Side-chain preferences of an antibody Fv against a Pseudomonas DUF600 protein

The target is a DUF600 domain-containing protein from Pseudomonas, and the sequence used may represent one domain of it. Its site consists of strands bearing both charged and hydrophobic side chains, their adjoining loops, part of a helix and the C-terminal tail.

Target sequence: MTEDKIYQRLGQLLVDEAPESAMRVIVDVELSPEDDHCQLLFDYVDGKGERDWFSPSSGEVDRIVMNSLVALRKLHRAQNLTAGLPAWNACEIAMDIVGGKLEIDFRYDETLYLQTD

Starting antibody Fv: VH: QVQLVQSGAEVKKPGASVKVSCKASGYTSTHYYINWVRQAPRQGLEWMGMIKFSSGYPRYAQKFKDRVTMTRDTSTSTVYMELSSLRSEDTAVYYCARLNLRPFIPNGKDYWGQGTLVTVSS VL: DIVMTQTPLSLSVTPGQPASISCRSSESVVAFPGVQKLYWYLHKPGQPPQLLIYLASNRASGVPDRFSGSGSGTDFTLKISRVEAEDVGVYYCMQRLKLPYTFGGGTKVEIK

All structures and outcomes here are computed, so every effect on binding is a prediction rather than a measurement. Residues are numbered sequentially along each chain, not by an antibody convention. Each variant is made from, and compared with, the parent sequence, meaning the best design up to that point.

In the starting model, CDR-H2 faces the strands, where heavy-chain K52 and R59 form salt bridges with target D28 and D43, respectively. CDR-H3 reaches target E30, the loop that follows it and the tail. CDR-L1 meets target H37 and the helix, while CDR-L3 rests against target W53.

Heavy-chain G26->Y, in CDR-H1, leaves predicted binding essentially unchanged. The glycine only grazes target D117, and the much larger tyrosine finds no lasting partner. Elsewhere, heavy-chain P103 loses its contact with target H37. The mutation is not kept.

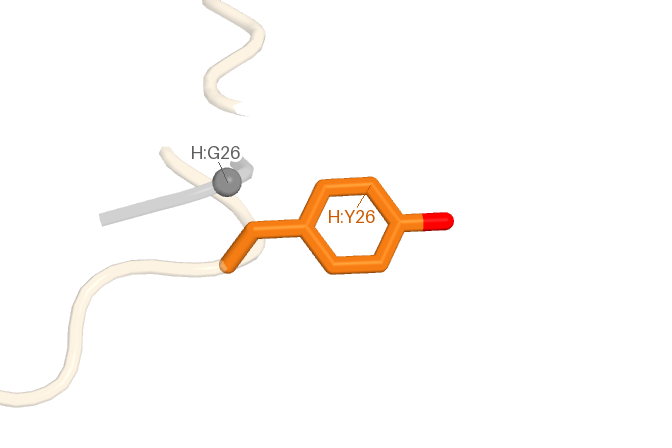
Heavy-chain G26->Y, with the old residue in gray and the new in orange; target residues, blue in close-ups, are too distant to be drawn here. The close-ups each come from a single predicted structure, whose polar contacts are dashed; the text goes by what most predictions agree on, which may be fewer bonds.

Combining heavy-chain Y27->F in CDR-H1 with Y57->H in CDR-H2 is predicted to make little difference to binding. Position 27 gives up a faint contact with target D117. H57 lies against target R51 as the tyrosine does and adds a hydrogen bond to it, while heavy-chain K52 loses its packing with target D28. Neither mutation is carried forward.

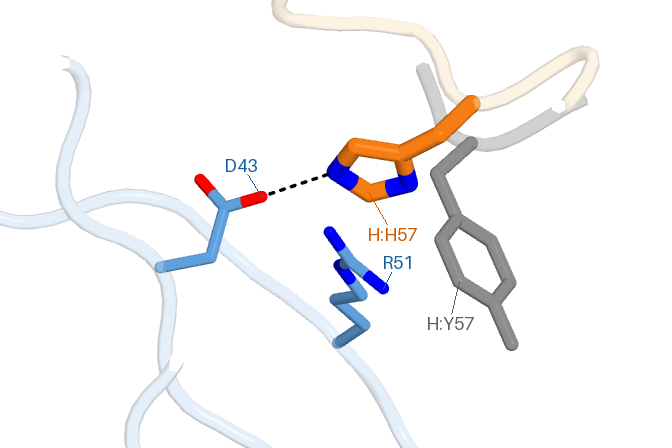
Heavy-chain Y57->H beside target D43 and R51.

With light-chain V35->S, in CDR-L1, predicted binding stays about level. Valine sits against target H37, whereas the smaller, polar serine only brushes target D36 and H37. Light-chain P33 loses contact with target D36, but light-chain L55 now meets target H37, which may compensate. The parent sequence keeps its valine.

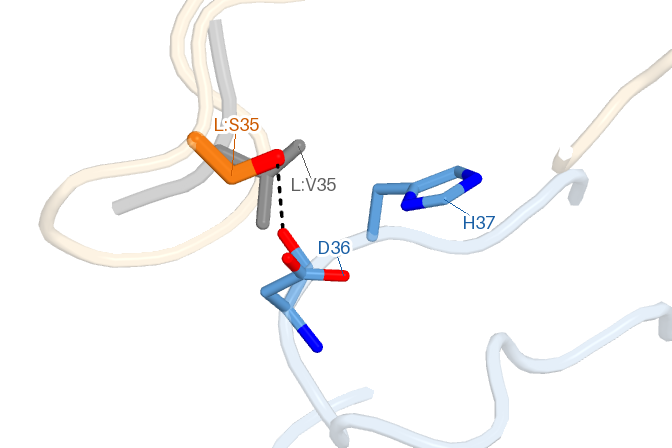
Light-chain V35->S near target D36 and H37, with the old binder laid onto the new pose.

Heavy-chain S29->I in CDR-H1 and R102->K in CDR-H3 are together predicted to weaken binding. In the parent sequence, S29 hydrogen-bonds to target D109 and touches target T111, while R102 forms a salt bridge with target E30 and lies along target L112. Isoleucine lacks the hydroxyl, and lysine keeps the charge with a shorter reach. The variant cannot be placed reliably on the target, however, so its contacts are unknown and neither mutation can be singled out. Both are dropped.

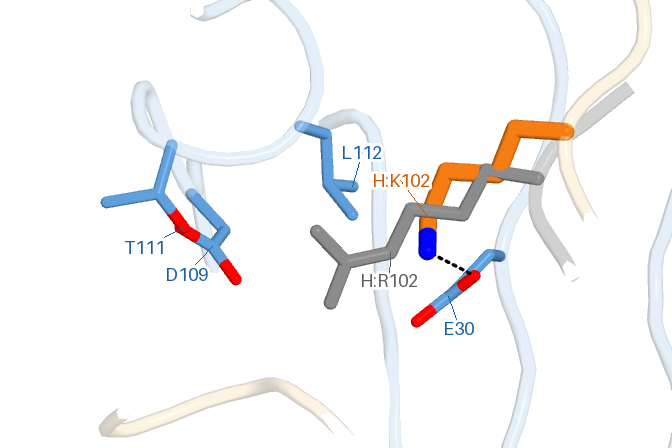
Heavy-chain R102->K with target E30, D109, T111 and L112.

Predicted binding is about the same when heavy-chain K109->H in CDR-H3 accompanies light-chain F32->S in CDR-L1. The lysine has only marginal contacts with target Q115 and T116 to lose. The phenylalanine covers R63, M66 and N67 on the target helix; serine retains only M66 but hydrogen-bonds to the backbone of target D36. Heavy-chain Y57 also gains a bond to the backbone of target R51, so polar contacts may offset the lost packing. The parent sequence stands.

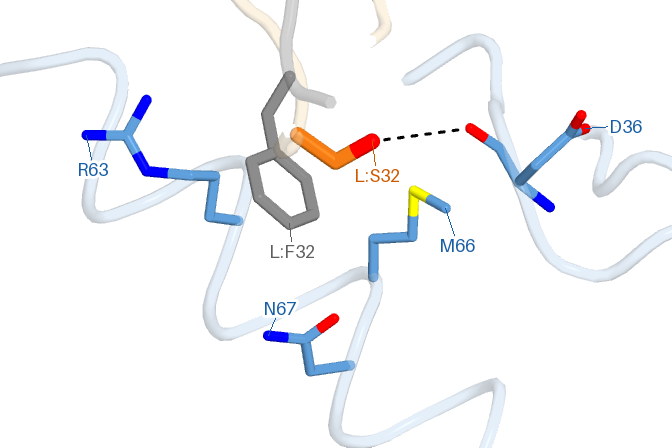
Light-chain F32->S with target D36, R63, M66 and N67.

Heavy-chain F104->I, in CDR-H3, is predicted neither to strengthen nor to weaken binding appreciably. Phenylalanine contacts target E30, L31, S32, P33 and L112, whereas isoleucine reaches only target P33 and Y113. New hydrogen bonds from heavy-chain Y57 to the backbone of target R51 and D52 may balance the smaller footprint. The isoleucine is not adopted.

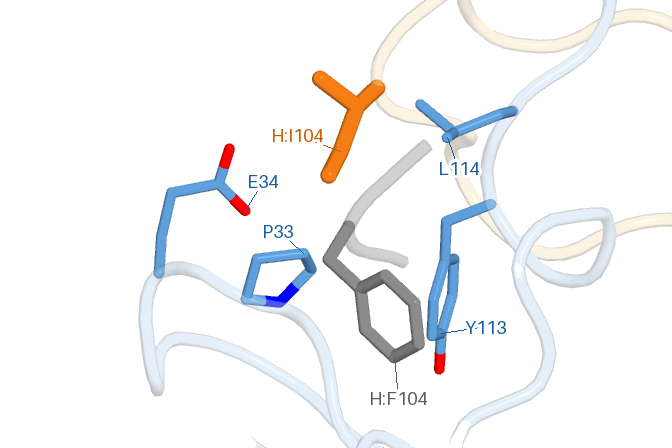
Heavy-chain F104->I near target P33, E34, Y113 and L114, with the old binder laid onto the new pose.

Heavy-chain R59->M, in CDR-H2, is predicted to diminish binding sharply. The arginine lies across target L41 and W53 and pairs with target D43, despite the nearby positive charge of target R51. Methionine offers a long nonpolar chain but cannot form the salt bridge. Loss of that pairing is a plausible cause, although the variant's position on the target is too uncertain to confirm it. R59 stays.

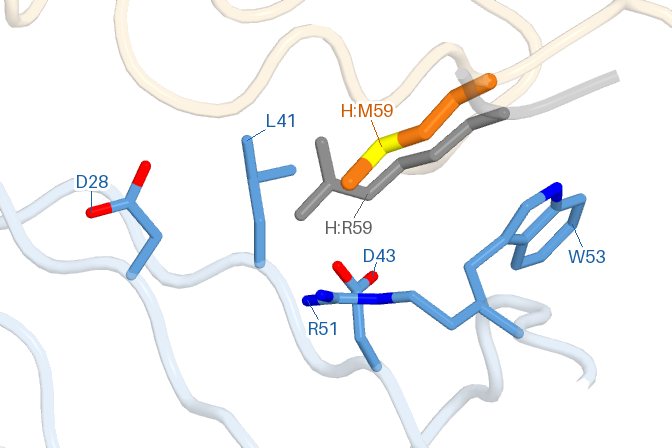
Heavy-chain R59->M among target D28, L41, D43, R51 and W53.

After heavy-chain R102->S, predicted binding is roughly unchanged. The short serine scarcely reaches target E30, giving up both the salt bridge there and the contact with target L112. The contacts do not explain why this loss is tolerated. The parent sequence retains arginine.

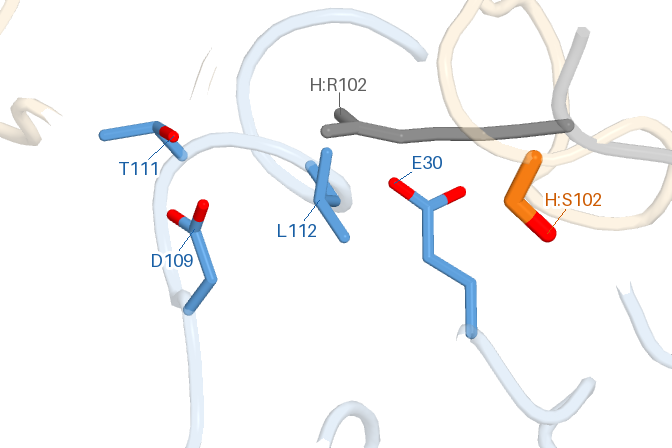
Heavy-chain R102->S with target E30, D109, T111 and L112.

Heavy-chain F104->W is predicted to boost binding greatly. Tryptophan preserves the contacts with target E30, S32 and P33, gives up target L31, and extends to target H37 and Y113. At target L112, packing gives way to a hydrogen bond with the backbone. The larger indole ring carries an NH donor that phenylalanine and isoleucine both lack, and probably ties the target's loop and tail together more effectively. W104 enters the parent sequence.

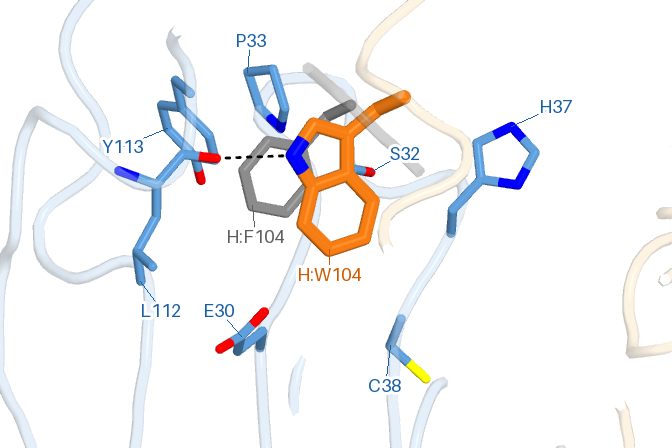
Heavy-chain F104->W among target E30, S32, P33, H37, C38, L112 and Y113.

With heavy-chain S29->F and H31->S, both in CDR-H1, predicted binding is improved. S29 hydrogen-bonds to target D109 and T111, but F29 has no persistent target contact. H31 rests against target R107, whereas S31 only skims target D109, T111 and L112. These thinner contacts do not account for the gain, and neither mutation can be credited alone. Both are carried forward.

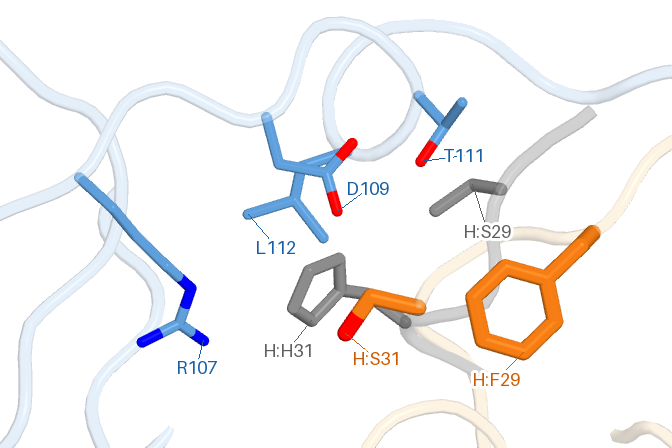
Heavy-chain H31->S and S29->F with target R107, D109, T111 and L112.

Heavy-chain R102->A is predicted to weaken binding substantially. Alanine loses the salt bridge to target E30 and the contact with target L112. Heavy-chain Y57 and I105 also disengage from target D43 and Q115, respectively, though new contacts form with target T116. Because serine at 102 is tolerated in the earlier parent sequence, the salt bridge alone is an incomplete explanation. Arginine may matter more after the intervening mutations, or serine may suit the loop better than alanine. R102 is retained.

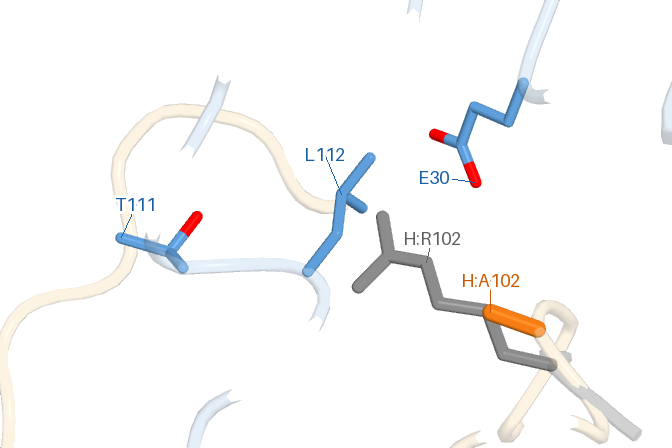
Heavy-chain R102->A near target E30, T111 and L112.

When heavy-chain W104->H is paired with light-chain Y101->I in CDR-L3, predicted binding is greatly reduced. Histidine keeps the hydrogen bond to the backbone of target L112 and still meets target S32 and P33, but no longer covers target E30, H37 or Y113. The light-chain mutation removes a glancing contact with target L41. This suggests that the hydrogen bond is insufficient without the broad ring, although the light-chain change may share responsibility. Neither is kept.

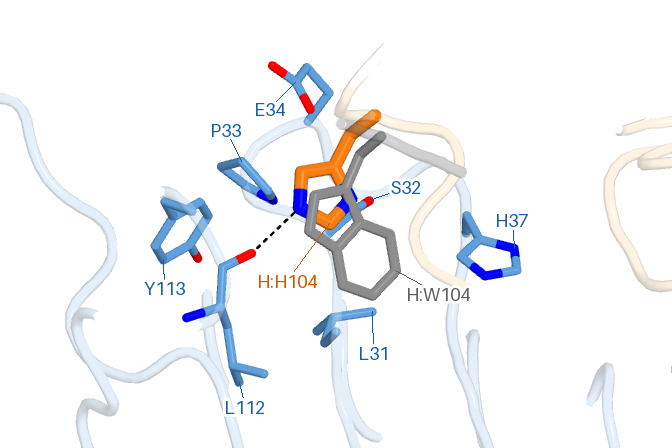
Heavy-chain W104->H with target residues including S32, P33, H37, L112 and Y113.

Heavy-chain R102->F together with light-chain F32->Y is predicted to diminish binding severely. F102 touches target E30 and Q39, placing an uncharged ring beside the carboxylate that arginine pairs with. Light-chain Y32 preserves the helix contacts and adds a hydrogen bond to target N67. The heavy-chain mutation therefore seems the likelier cause, but it is not tested alone. The parent sequence is unaltered.

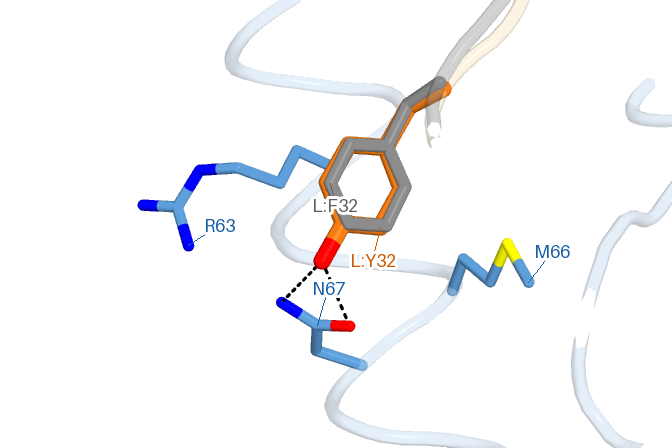
Light-chain F32->Y beside target R63, M66 and N67.

Heavy-chain T30->Q, in CDR-H1, has no appreciable effect on predicted binding. Threonine leans against target T111, while the longer glutamine makes no stable contact, suggesting that this interaction contributes little. The threonine remains.

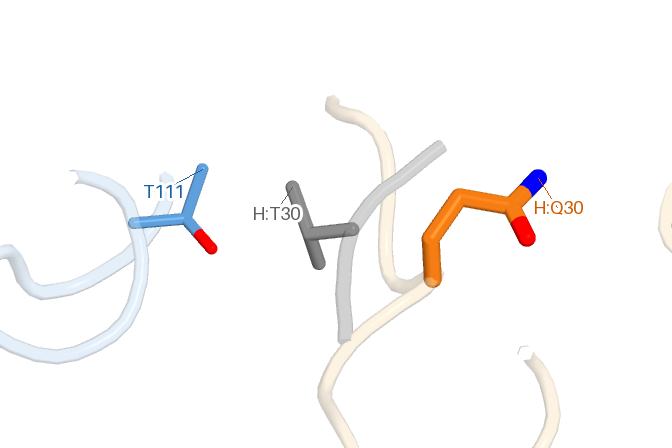
Heavy-chain T30->Q near target T111.

The CDR-H3 pair of heavy-chain P103->A and N107->D leaves predicted binding much as it is. Alanine maintains proline's contact with target H37, and position 107 trades packing against target Q115 for a hydrogen bond to target T116. Heavy-chain K52 gains a salt bridge with target E30, and heavy-chain W104 reaches target C38. The added contacts bring no evident net benefit, and the pair is set aside.

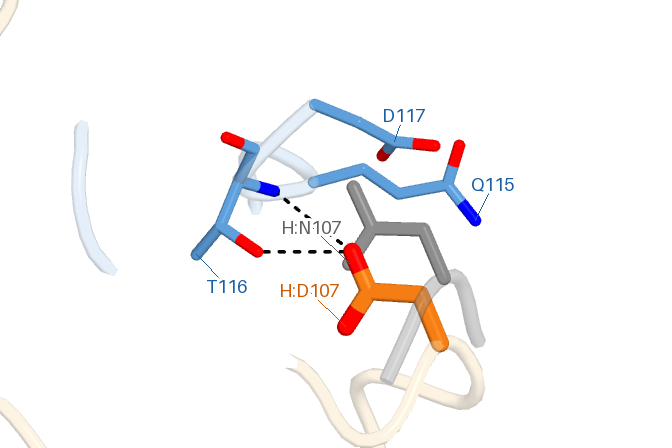
Heavy-chain N107->D with target Q115, T116 and D117.

For heavy-chain R102->P combined with W104->F, predicted binding is strongly reduced. Proline loses arginine's contacts with target E30 and L112 and may constrain the loop backbone. Phenylalanine still fits against the target's loop and tail, but lacks the contact with target H37 and the hydrogen bond to target L112. Heavy-chain I105 also leaves target Q115, while light-chain K37 gains a bond to the backbone of target C38. Either mutation could contribute, and both are discarded.

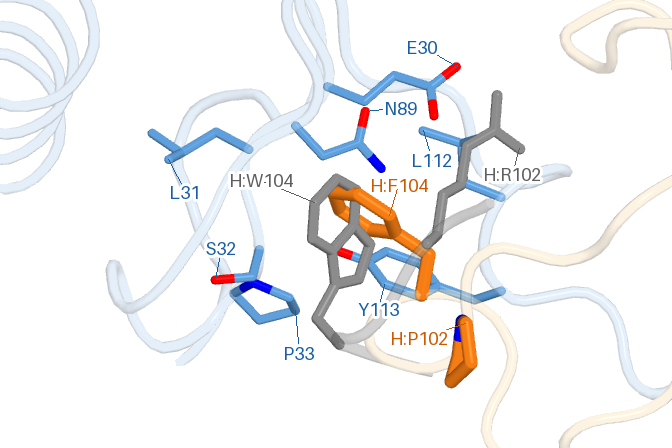
Heavy-chain W104->F and R102->P near target E30, S32, P33, L112 and Y113, with the old binder laid onto the new pose.

Heavy-chain P106->K in CDR-H3 and light-chain R96->S in CDR-L3 are jointly predicted to strengthen binding. Neither original residue engages the target consistently, nor does the new serine. K106, however, hydrogen-bonds to target Q115 through its own backbone, as heavy-chain W104 now does too. W104 also settles against target L112, heavy-chain K52 pairs with target E30, and heavy-chain I105 loses contact with target Q115. Replacing proline frees a backbone NH and may let the loop fit the tail better, though the two mutations' effects cannot be separated. Both are kept.

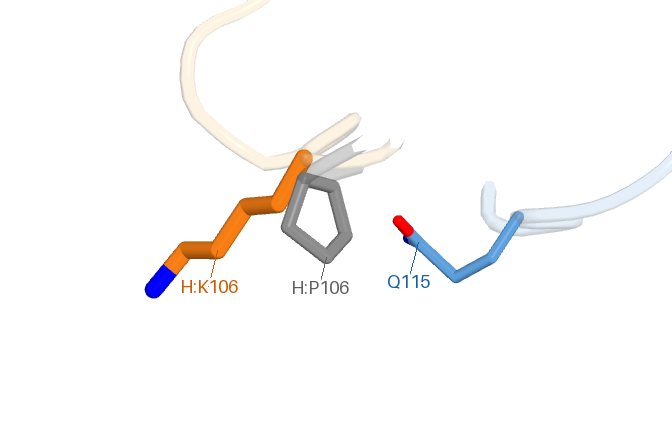
Heavy-chain P106->K beside target Q115.

This variant is the best design overall, carrying heavy-chain S29->F, H31->S, F104->W and P106->K with light-chain R96->S. Its predicted binding is greatly improved over the start, and its interface is modelled with confidence.

Final sequence: VH: QVQLVQSGAEVKKPGASVKVSCKASGYTFTSYYINWVRQAPRQGLEWMGMIKFSSGYPRYAQKFKDRVTMTRDTSTSTVYMELSSLRSEDTAVYYCARLNLRPWIKNGKDYWGQGTLVTVSS VL: DIVMTQTPLSLSVTPGQPASISCRSSESVVAFPGVQKLYWYLHKPGQPPQLLIYLASNRASGVPDRFSGSGSGTDFTLKISRVEAEDVGVYYCMQSLKLPYTFGGGTKVEIK

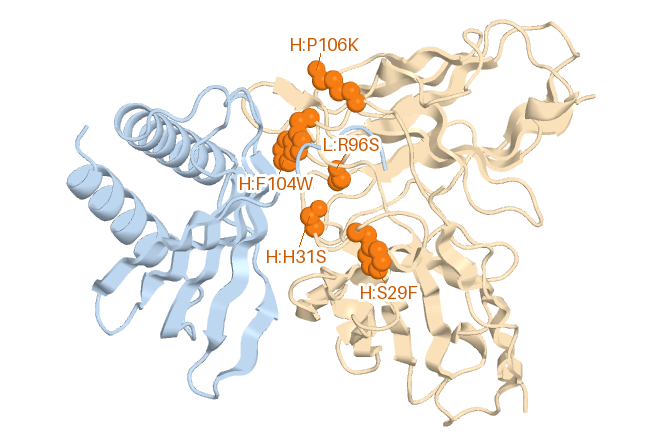
The whole final complex, with the target in pale blue, the binder in pale orange and side chains that differ from the start as orange spheres.

Against this target, the predictions favor an interface carried by CDR-H3 and CDR-H2. The clearest preference is for tryptophan at heavy-chain 104, a broad aromatic side chain that spans the target's P33 loop and tail while donating a hydrogen bond to the backbone of target L112. They also favor arginine opposite the acidic strand residues: at heavy-chain 59, pairing with target D43 over L41 and W53, and, at least in the later parent sequences, at heavy-chain 102, pairing with target E30. Heavy-chain F29 with S31, and heavy-chain K106 with light-chain S96, are supported only as pairs, the latter accompanied by hydrogen bonds from the CDR-H3 backbone to target Q115.

Heavy-chain 26, 27, 30 and 57 and light-chain 35 appear tolerant of the substitutions tried, and light-chain 32 accepts serine in the one pairing examined. The changes the predictions argue against are replacing the charged heavy-chain R59 with methionine, placing a nonpolar residue at heavy-chain 102 alongside W104, and exchanging that tryptophan for a smaller side chain.